Our starting design is a nanobody set against holo-[acyl-carrier-protein] synthase from Abyssicoccus albus.

The target: MIVGVGTDITTVSRFERIIEKNARFAAKILTPSELSVYNDKKGMNQLQYLAGRFAVKEAVAKAFGTGIGELNFQHIECLNNELGAPIVNVINNRIDSRYHNLMIHASISHNEDQVVAFVVIEEECVE

The starting nanobody: EVQLVESGGGVVQPGGSLRLSCVASRIDFDLTRMAWYRQTPGNQRDWLATITYQSDTYYADSVKGRFTVSRDNAKNTVYLQMNSLRPEDTALYYCRDRINQYWGQGTLVTVSS

Computed backbone of the complex, before any changes:
């Protein structure tokens, strides 16, 4: 059953301006694992990665319909599988059980200055 | 360093209105998520409202329809318009930066009959 859908579009260059003035900003958005990937990237690829993960986390928040509740962006992790597809998980031991049975599907696309994320959240009912 | 300064609290009669302000001294304000909470003595802080960097808004059921959150990025300010105030709205009101996880110092709202 689909619980919700969300989308977010953002401008990559505004992240460049923020990172130039506040280098710690990326670590506020990205989980430690995401930050490791970010740090291995350079130039526009690095900025697109940050903007993409930000957009995914905003889209997840919209898909929940409560604007994220008690989740922080550090509680939402988007990494890539071996095929390069985004894999999104909620990671926080303090979050109640309603997040345990959710599957979060994401797609990310970008051009030179914009990133769009689209998210579908579904609850698997195996009954 | 980042500071969040709330203002606009005070004493008001039931049914009255107040507008709270929270000013942030941050260069990343345009990308942050801001929220309002309130706290009564001996209790946890209760979430009231959230506004995203794109100005989408979310509200707790207890304040939906009475409170409105808004932002002015040119002034690095978020607002909470509180209408139809009730004695149970008496609390210390906090703003919070949801990206950097900073809290303001709080502003007191008293709704007295």
């Amino acid at each position: 059953m689909i619980v919700g859908v969300g989308t977010d579009i953002t401008t990559v260059s505004r992240f460049e301006r923020i990172i130039e003035k506040n280098a710690r900003f990326a670590a506020k958005i990205l989980t430690p694992s995401e930050l490791s990937v970010y740090n291995d990237k350079k130039g526009m690829n690095q900025l697109q990665y940050l903007a993409g993960r930000f957009a995914v986390k905003e889209a997840v928040a919209k898909a929940f319909g409560t604007g994220i509740g008690e989740l922080n962006f550090q509680h939402i992790e988007c990494l890539n599988n071996e095929l390069g597809a985004p894999i999104v998980n909620v990671i926080n031991n303090r979050i109640d059980s309603r997040y345990h049975n959710l599957m979060i599907h994401a797609s990310i696309s970008h051009n030179e200055d914009q990133v769009v994320a689209f998210v579908v959240i579904e609850e698997e009912c195996v009954e | 360093e980042v500071q969040l300064v709330e203002s606009g609290g005070g004493v008001v009669q039931p049914g009255g209105s107040l507008r709270l302000s929270c000013v942030a001294s941050r260069i990343d304000f345009d990308l942050t998520r801001m929220a309002w909470y309130r706290q009564t003595p001996g209790n946890q802080r209760d979430w009231l409202a959230t506004i995203t960097y794109q100005s989408d808004t979310y509200y707790a059921d207890s304040v939906k329809g009475r409170f409105t959150v808004s932002r002015d990025n040119a002034k690095n300010t978020v607002y909470l318009q509180m209408n139809s105030l009730r004695p149970e709205d008496t609390a210390l009101y906090y703003c919070r930066d949801r990206i950097n996880q900073y809290w303001g110092q709080g502003t007191l709202v008293t709704v007295s009959s």

Numbering runs sequentially along each chain, not by an antibody scheme. Every structure here is modelled, and every effect on binding is computed rather than measured.

From CDR1, Leu31 lies against a largely nonpolar patch on the target's helices, while Arg33 forms a salt bridge with target Glu58. From CDR2, Tyr53 and Gln54 reach the target's strand at Asp8 to Thr10, Asp56 pairs with its Lys62, and Tyr58 covers its loop at Gly65 to Gly67. From CDR3, Arg98 hydrogen-bonds to the target's loop backbone, and Ile99 meets its Ile29 and Phe73.

Each candidate is compared with the reference, our best design so far.

## Positions 33 and 54

With R33N and Q54V, the first candidate ranks far worse. Arg33 pairs with target Glu58 in the reference, and Gln54 bonds to the backbone of target Ile9. The candidate cannot be placed reliably, so we cannot say what the new side chains do.

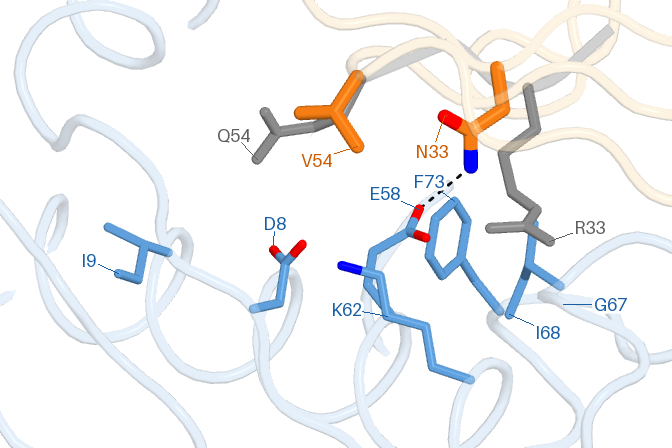
R33N and Q54V near target Ile9 and Glu58, with old side chains gray, new ones orange and target residues blue. These views use one predicted model apiece and draw its polar contacts as dashes; the discussion ignores those that don't recur across predictions.

## Positions 31 and 98

L31I with R98Q is predicted to bind better and becomes the reference. Ile31 keeps to the target's nonpolar patch, though without Phe15. Gln98 retains the backbone hydrogen bond to target Gly69 and drops the one to Leu71, while framework Trp47 gains contact with Gly69. These modest changes don't clearly explain the gain.

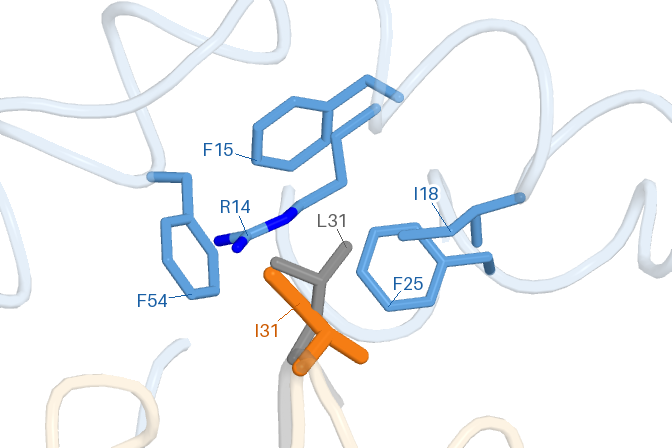
L31I among target Arg14, Phe15, Ile18, Phe25 and Phe54.

## Positions 33 and 53

For R33K and Y53Q, predicted affinity is far lower. Lysine preserves the charge that pairs with target Glu58, but glutamine removes the ring lying against target Phe54 and the neighboring strand. No dependable binding geometry emerges, and either replacement could be responsible.

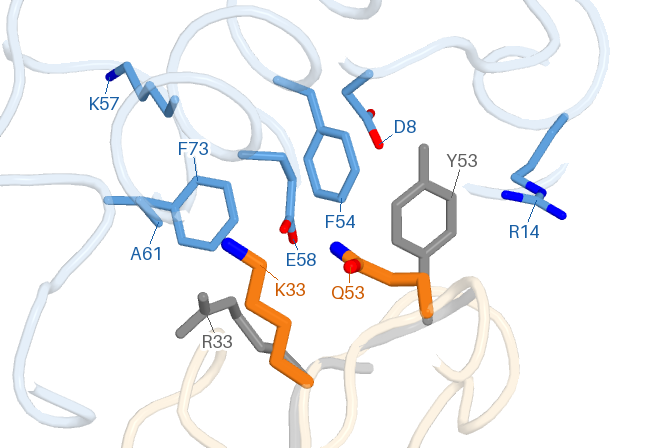
Y53Q and R33K, laid onto the earlier design's pose, near target Asp8, Phe54 and Glu58.

## Positions 53 and 58

Next come Y53M and Y58F, and the predicted effect is strongly negative. Met53 gives up tyrosine's hydrogen bonds to the target strand and turns toward target Phe15 and Ile18. Phe58 moves from target Thr66 to Ala61 and Lys62. The whole nanobody shifts, and its Ile31 loses part of its patch.

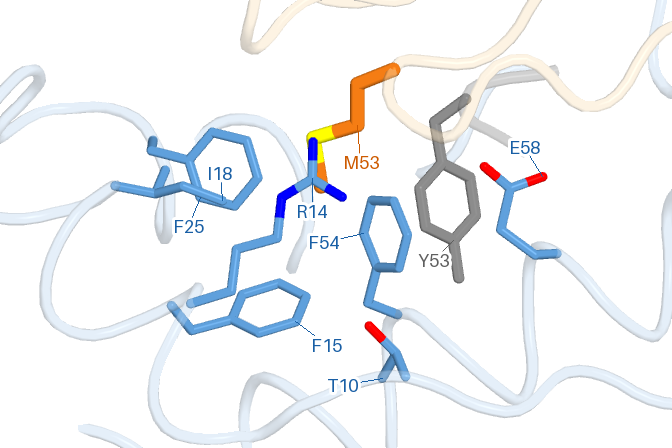
Y53M near target Arg14, Phe15, Ile18 and Phe54.

## Positions 53 and 98

Y53R together with Q98V ranks far worse. Arg53 forms salt bridges with target Asp8 and Glu58, but sits near the like-charged target Arg14 and lacks an aromatic ring. Val98 loses the hydrogen bond to target Gly69. New salt bridges, then, need not mean a better design.

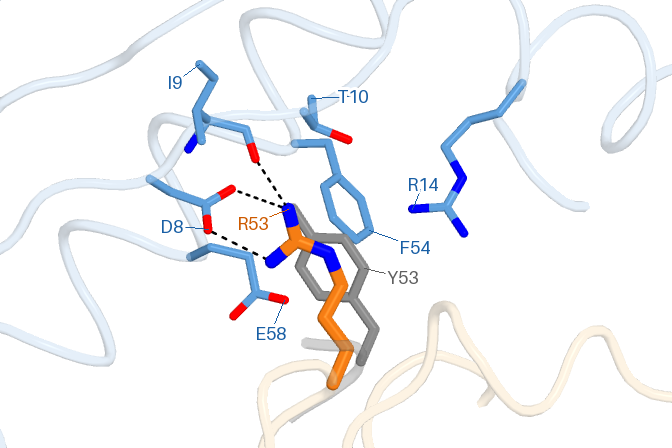
Y53R among target Asp8, Arg14, Phe54 and Glu58.

## Positions 31 and 33

Combining I31P with R33Y gives lower predicted affinity. Pro31 leaves the nonpolar patch that isoleucine covers. Tyr33 trades a salt bridge for a hydrogen bond to target Glu58 and meets Phe54, Ile68 and Phe73. But the nanobody moves, and its Tyr53 loses its bonds to target Asp8 and Ile9, which may outweigh those gains.

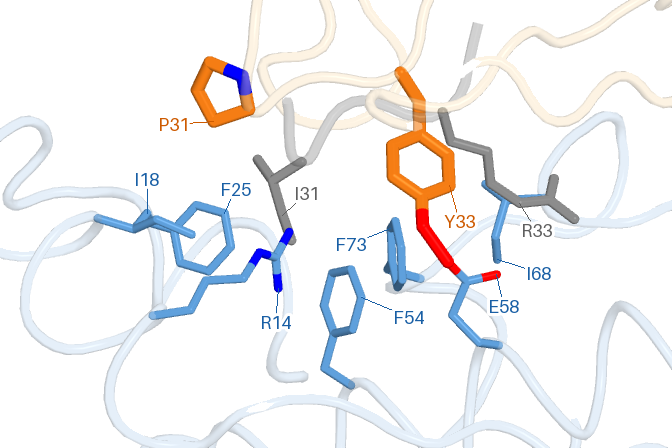
R33Y and I31P near target Ile18, Phe25, Phe54, Glu58 and Phe73.

## Positions 50 and 58

The candidate carrying T50E and Y58E is predicted to bind worse. Glu50 reaches further than threonine, bonding to the backbone of target Ile68. Glu58 on the binder touches target Gly65 in place of Thr66. Neither new charge finds a salt bridge, so shedding water at this loop may be costly.

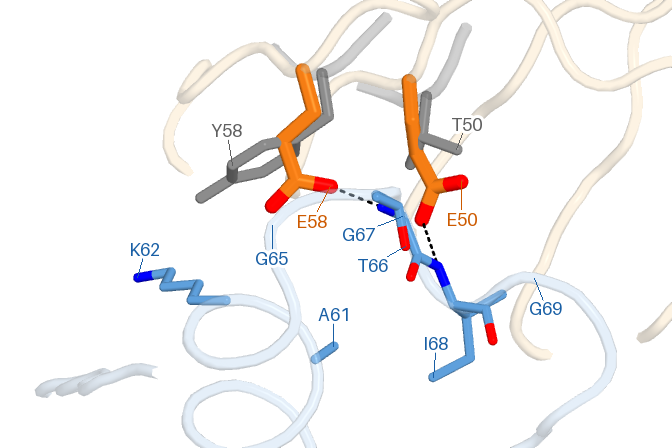
Y58E and T50E beside the target loop from Gly65 to Gly69.

## Positions 33 and 54 again

R33P plus Q54R ranks better, and we carry both forward. Pro33 gives up the salt bridge to target Glu58 for nonpolar contact with Ile68 and Phe73. Arg54 keeps the backbone bond to target Ile9 and also rests against that residue, despite the nearby target Arg14. The binder's Thr50 gains bonds to the loop backbone. Perhaps compact proline lets the surfaces sit closer, though neither replacement is tested alone.

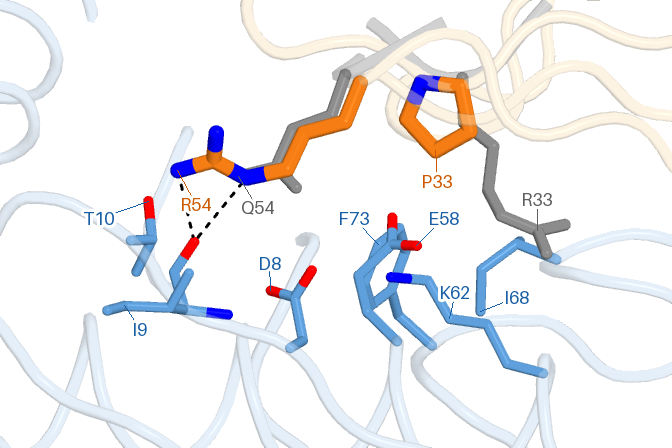
R33P and Q54R near target Ile9, Glu58, Ile68 and Phe73.

## Positions 56 and 100

D56G and N100F leave predicted affinity about the same, so the reference stays. Gly56 loses the salt bridge to target Lys62. Phe100 gives up a hydrogen bond to target Lys28 but spreads across Asn22, Phe25 and Lys28. The changes may cancel, or both may be minor.

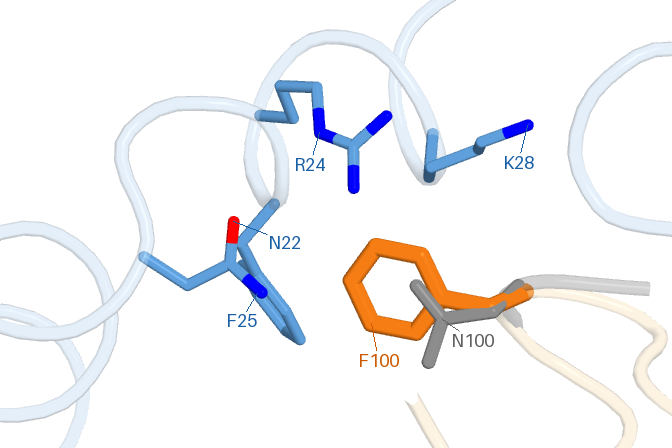
N100F beside target Asn22, Phe25 and Lys28.

## Positions 58 and 98

When we take Y58S with Q98A, the candidate ranks far worse. Tyr58 spans target Lys62 and Gly65 to Gly67, whereas serine reaches only Thr66. Ala98 still touches target Ile68 but loses glutamine's backbone bonds. Both side chains shrink, plausibly leaving too much of the loop uncovered.

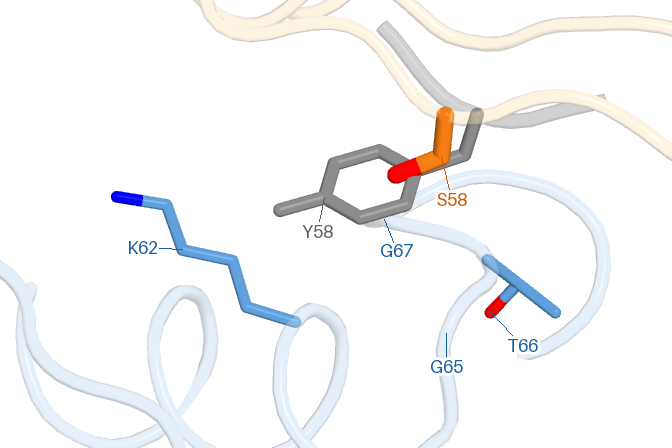
Y58S beside target Lys62, Gly65, Thr66 and Gly67.

## Positions 31 and 100

The predicted effect of I31L and N100D is about neutral, and neither is kept. Leu31 covers the same target residues as isoleucine, so either seems to suit the patch. Asp100 turns the hydrogen bond with target Lys28 into a salt bridge, with no evident net benefit.

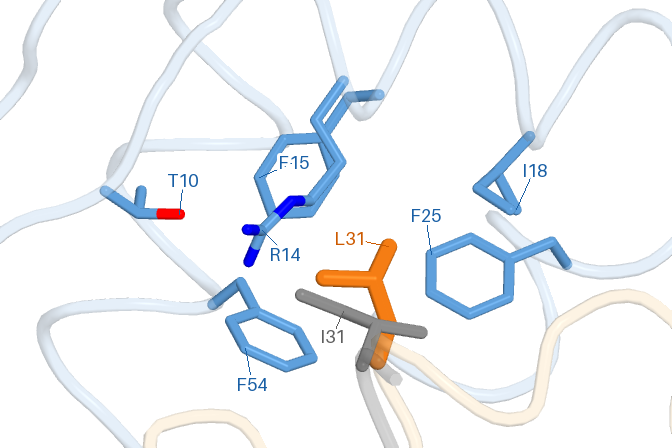
I31L among target Arg14, Phe15, Ile18, Phe25 and Phe54.

## Positions 53 and 101

With Y53W and Q101Y, the nanobody is predicted to bind far worse. Trp53 still meets target Phe54, but leaves Asp8, Ile9 and Glu58 for Thr10 and Arg14. Tyr101 settles against target Asn72, which glutamine only grazes. The larger ring at 53 may fit poorly beside the strand.

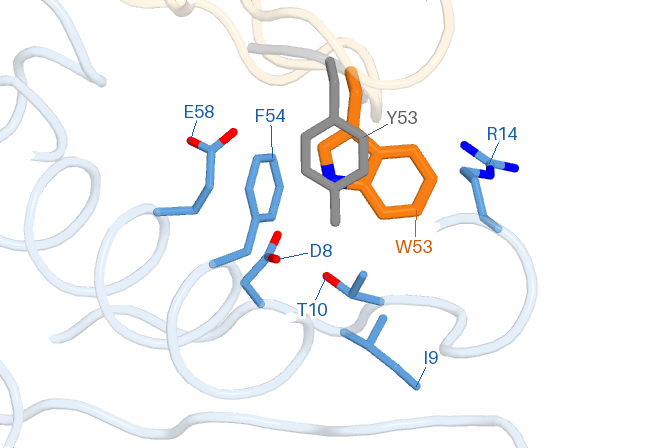
Y53W near target Asp8, Thr10, Arg14 and Phe54.

## Positions 53 and 54

Y53W, now paired with R54K, ranks far worse. Trp53 makes the same exchange of contacts, while Lys54 keeps arginine's hold on target Ile9 and adds a salt bridge to Asp8. Tryptophan is common to both candidates, making it the likelier cause.

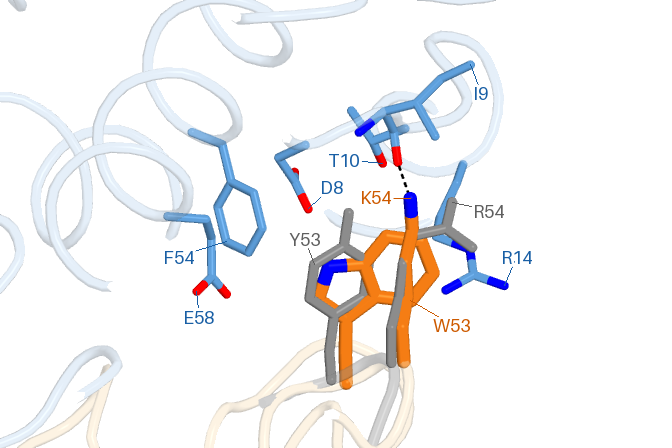
Y53W and R54K near target Asp8, Ile9, Thr10 and Phe54.

## Positions 53 and 58 again

Y53F with Y58M ranks about level with the reference, which stays. Phe53 loses tyrosine's hydrogen bonds but remains against target Asp8 and Phe54, suggesting that ring shape matters more than the hydroxyl. Met58 covers the same target residues as tyrosine, so that position apparently needn't be aromatic.

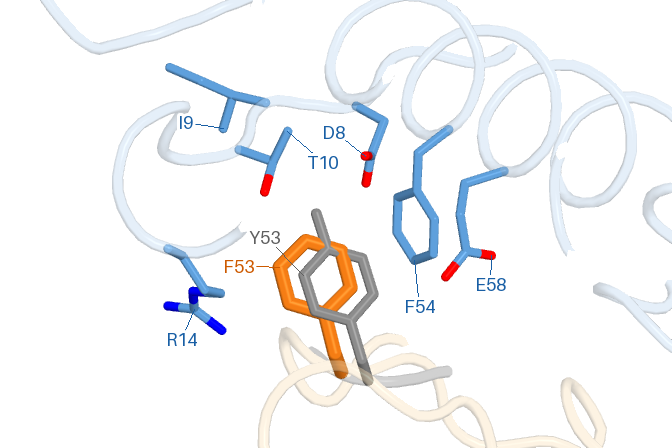
Y53F near target Asp8, Thr10 and Phe54.

## Positions 30 and 98

Predicted affinity hardly moves with D30P and Q98T, and we keep neither. Position 30 only brushes target Arg14, before and after. Thr98 stays against target Ile68 without glutamine's backbone bonds, so those bonds look dispensable here.

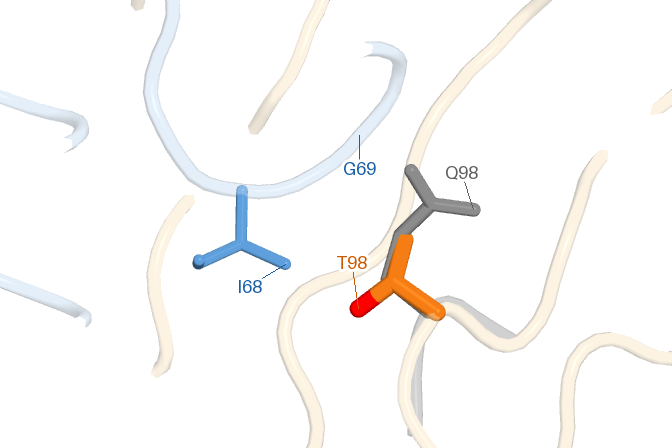
Q98T beside target Ile68 and Gly69.

## Positions 52 and 55

For T52N and S55G, the predicted effect is positive, giving us a new reference. Thr52 scarcely reaches target Glu58, whereas Asn52 lies against it and forms a hydrogen bond, as suits an amide beside a carboxylate. The binder's Tyr53 also regains contact with target Thr10 and Arg14. Position 55 has no lasting contact either way, though glycine might ease the CDR2 turn.

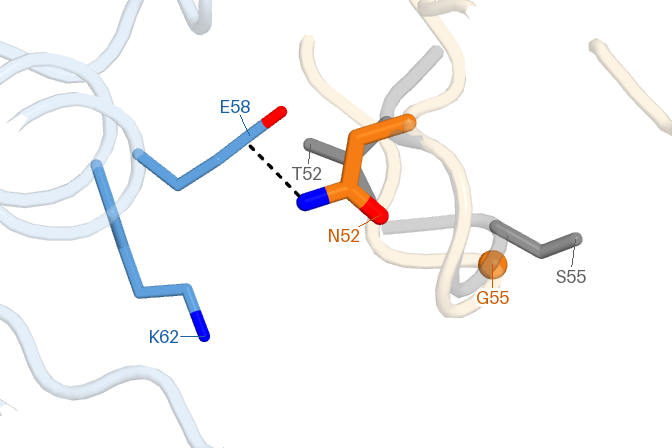
T52N and S55G near target Glu58 and Lys62.

## Positions 54 and 58

R54M and Y58G make a candidate that ranks worse. Met54 loses arginine's contact and backbone bond with target Ile9. Gly58, with no side chain, only skims the target loop that tyrosine covers. Either loss could account for the result.

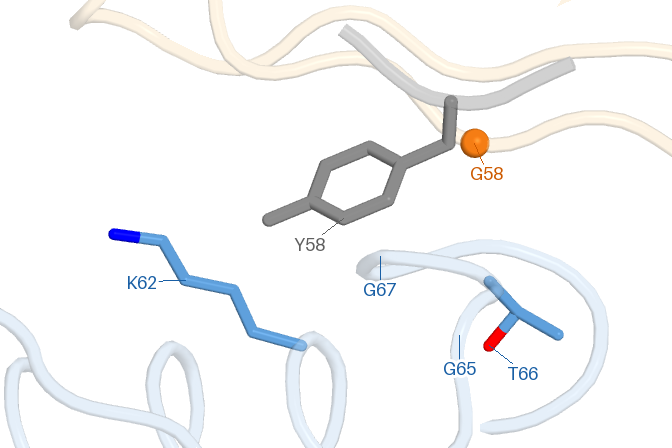
Y58G beside target Lys62, Gly65, Thr66 and Gly67.

## Positions 52 and 96

With N52G and R96D, predicted affinity is far lower. Gly52 loses the bond to target Glu58, and the binder's Tyr53 lets go of target Thr10. Position 96 goes from slight contact with target Gly69 to no steady contact. This fits a role for Asn52, although the charge reversal could also contribute.

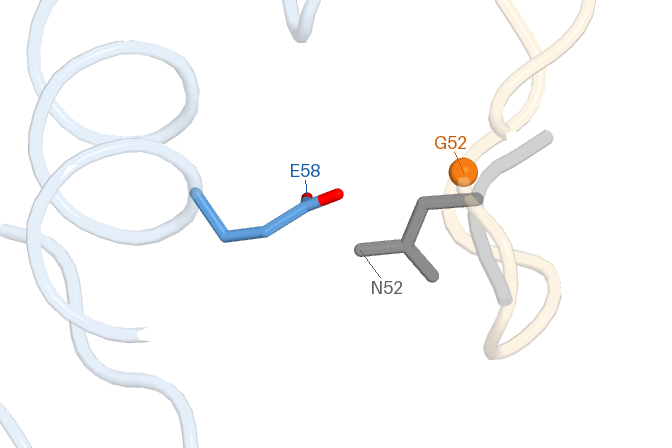
N52G beside target Glu58.

## What this target wants

The best design overall carries L31I, R33P, T52N, Q54R, S55G and R98Q, and ranks far better than the start.

Its sequence: EVQLVESGGGVVQPGGSLRLSCVASRIDFDITPMAWYRQTPGNQRDWLATINYRGDTYYADSVKGRFTVSRDNAKNTVYLQMNSLRPEDTALYYCRDQINQYWGQGTLVTVSS

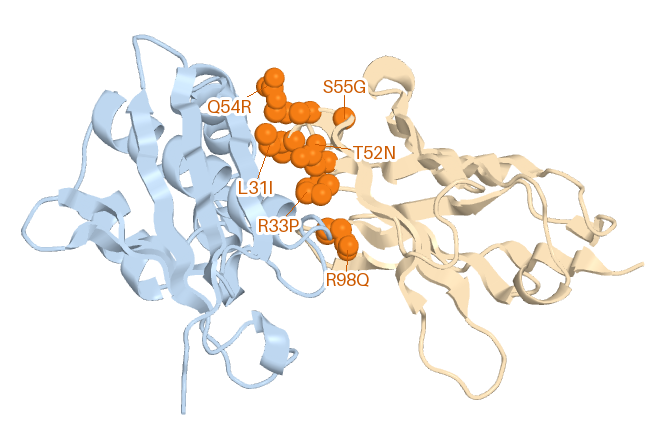
The final complex, with the target pale blue, the binder pale orange and side chains that differ from the start as orange spheres.

Replacements come in pairs, so preferences at single positions are inferences. The predictions favor isoleucine or leucine at binder position 31, against the target's Phe15, Ile18, Phe25 and Phe54. At 53 they favor tyrosine or phenylalanine, between the target's strand and Phe54. Around that ring, they favor asparagine at 52 for target Glu58, accompanied by glycine at 55, and a long polar residue such as arginine at 54 for the backbone of Ile9.

Along the target's glycine-rich loop, the predictions favor compact proline at binder position 33, broad coverage from tyrosine or methionine at 58, and uncharged, polar glutamine or threonine at 98. The binder's Ile99, never varied, supplies nonpolar contact with target Ile29 and Phe73, while positions 30, 56 and 100 appear tolerant.

The predictions argue against tryptophan or a non-aromatic residue at 53, proline at 31, glycine at 52, very small residues at 58, and glutamates at 50 and 58 together. Overall, they favor side chains that fit this surface closely over ones that merely add a salt bridge.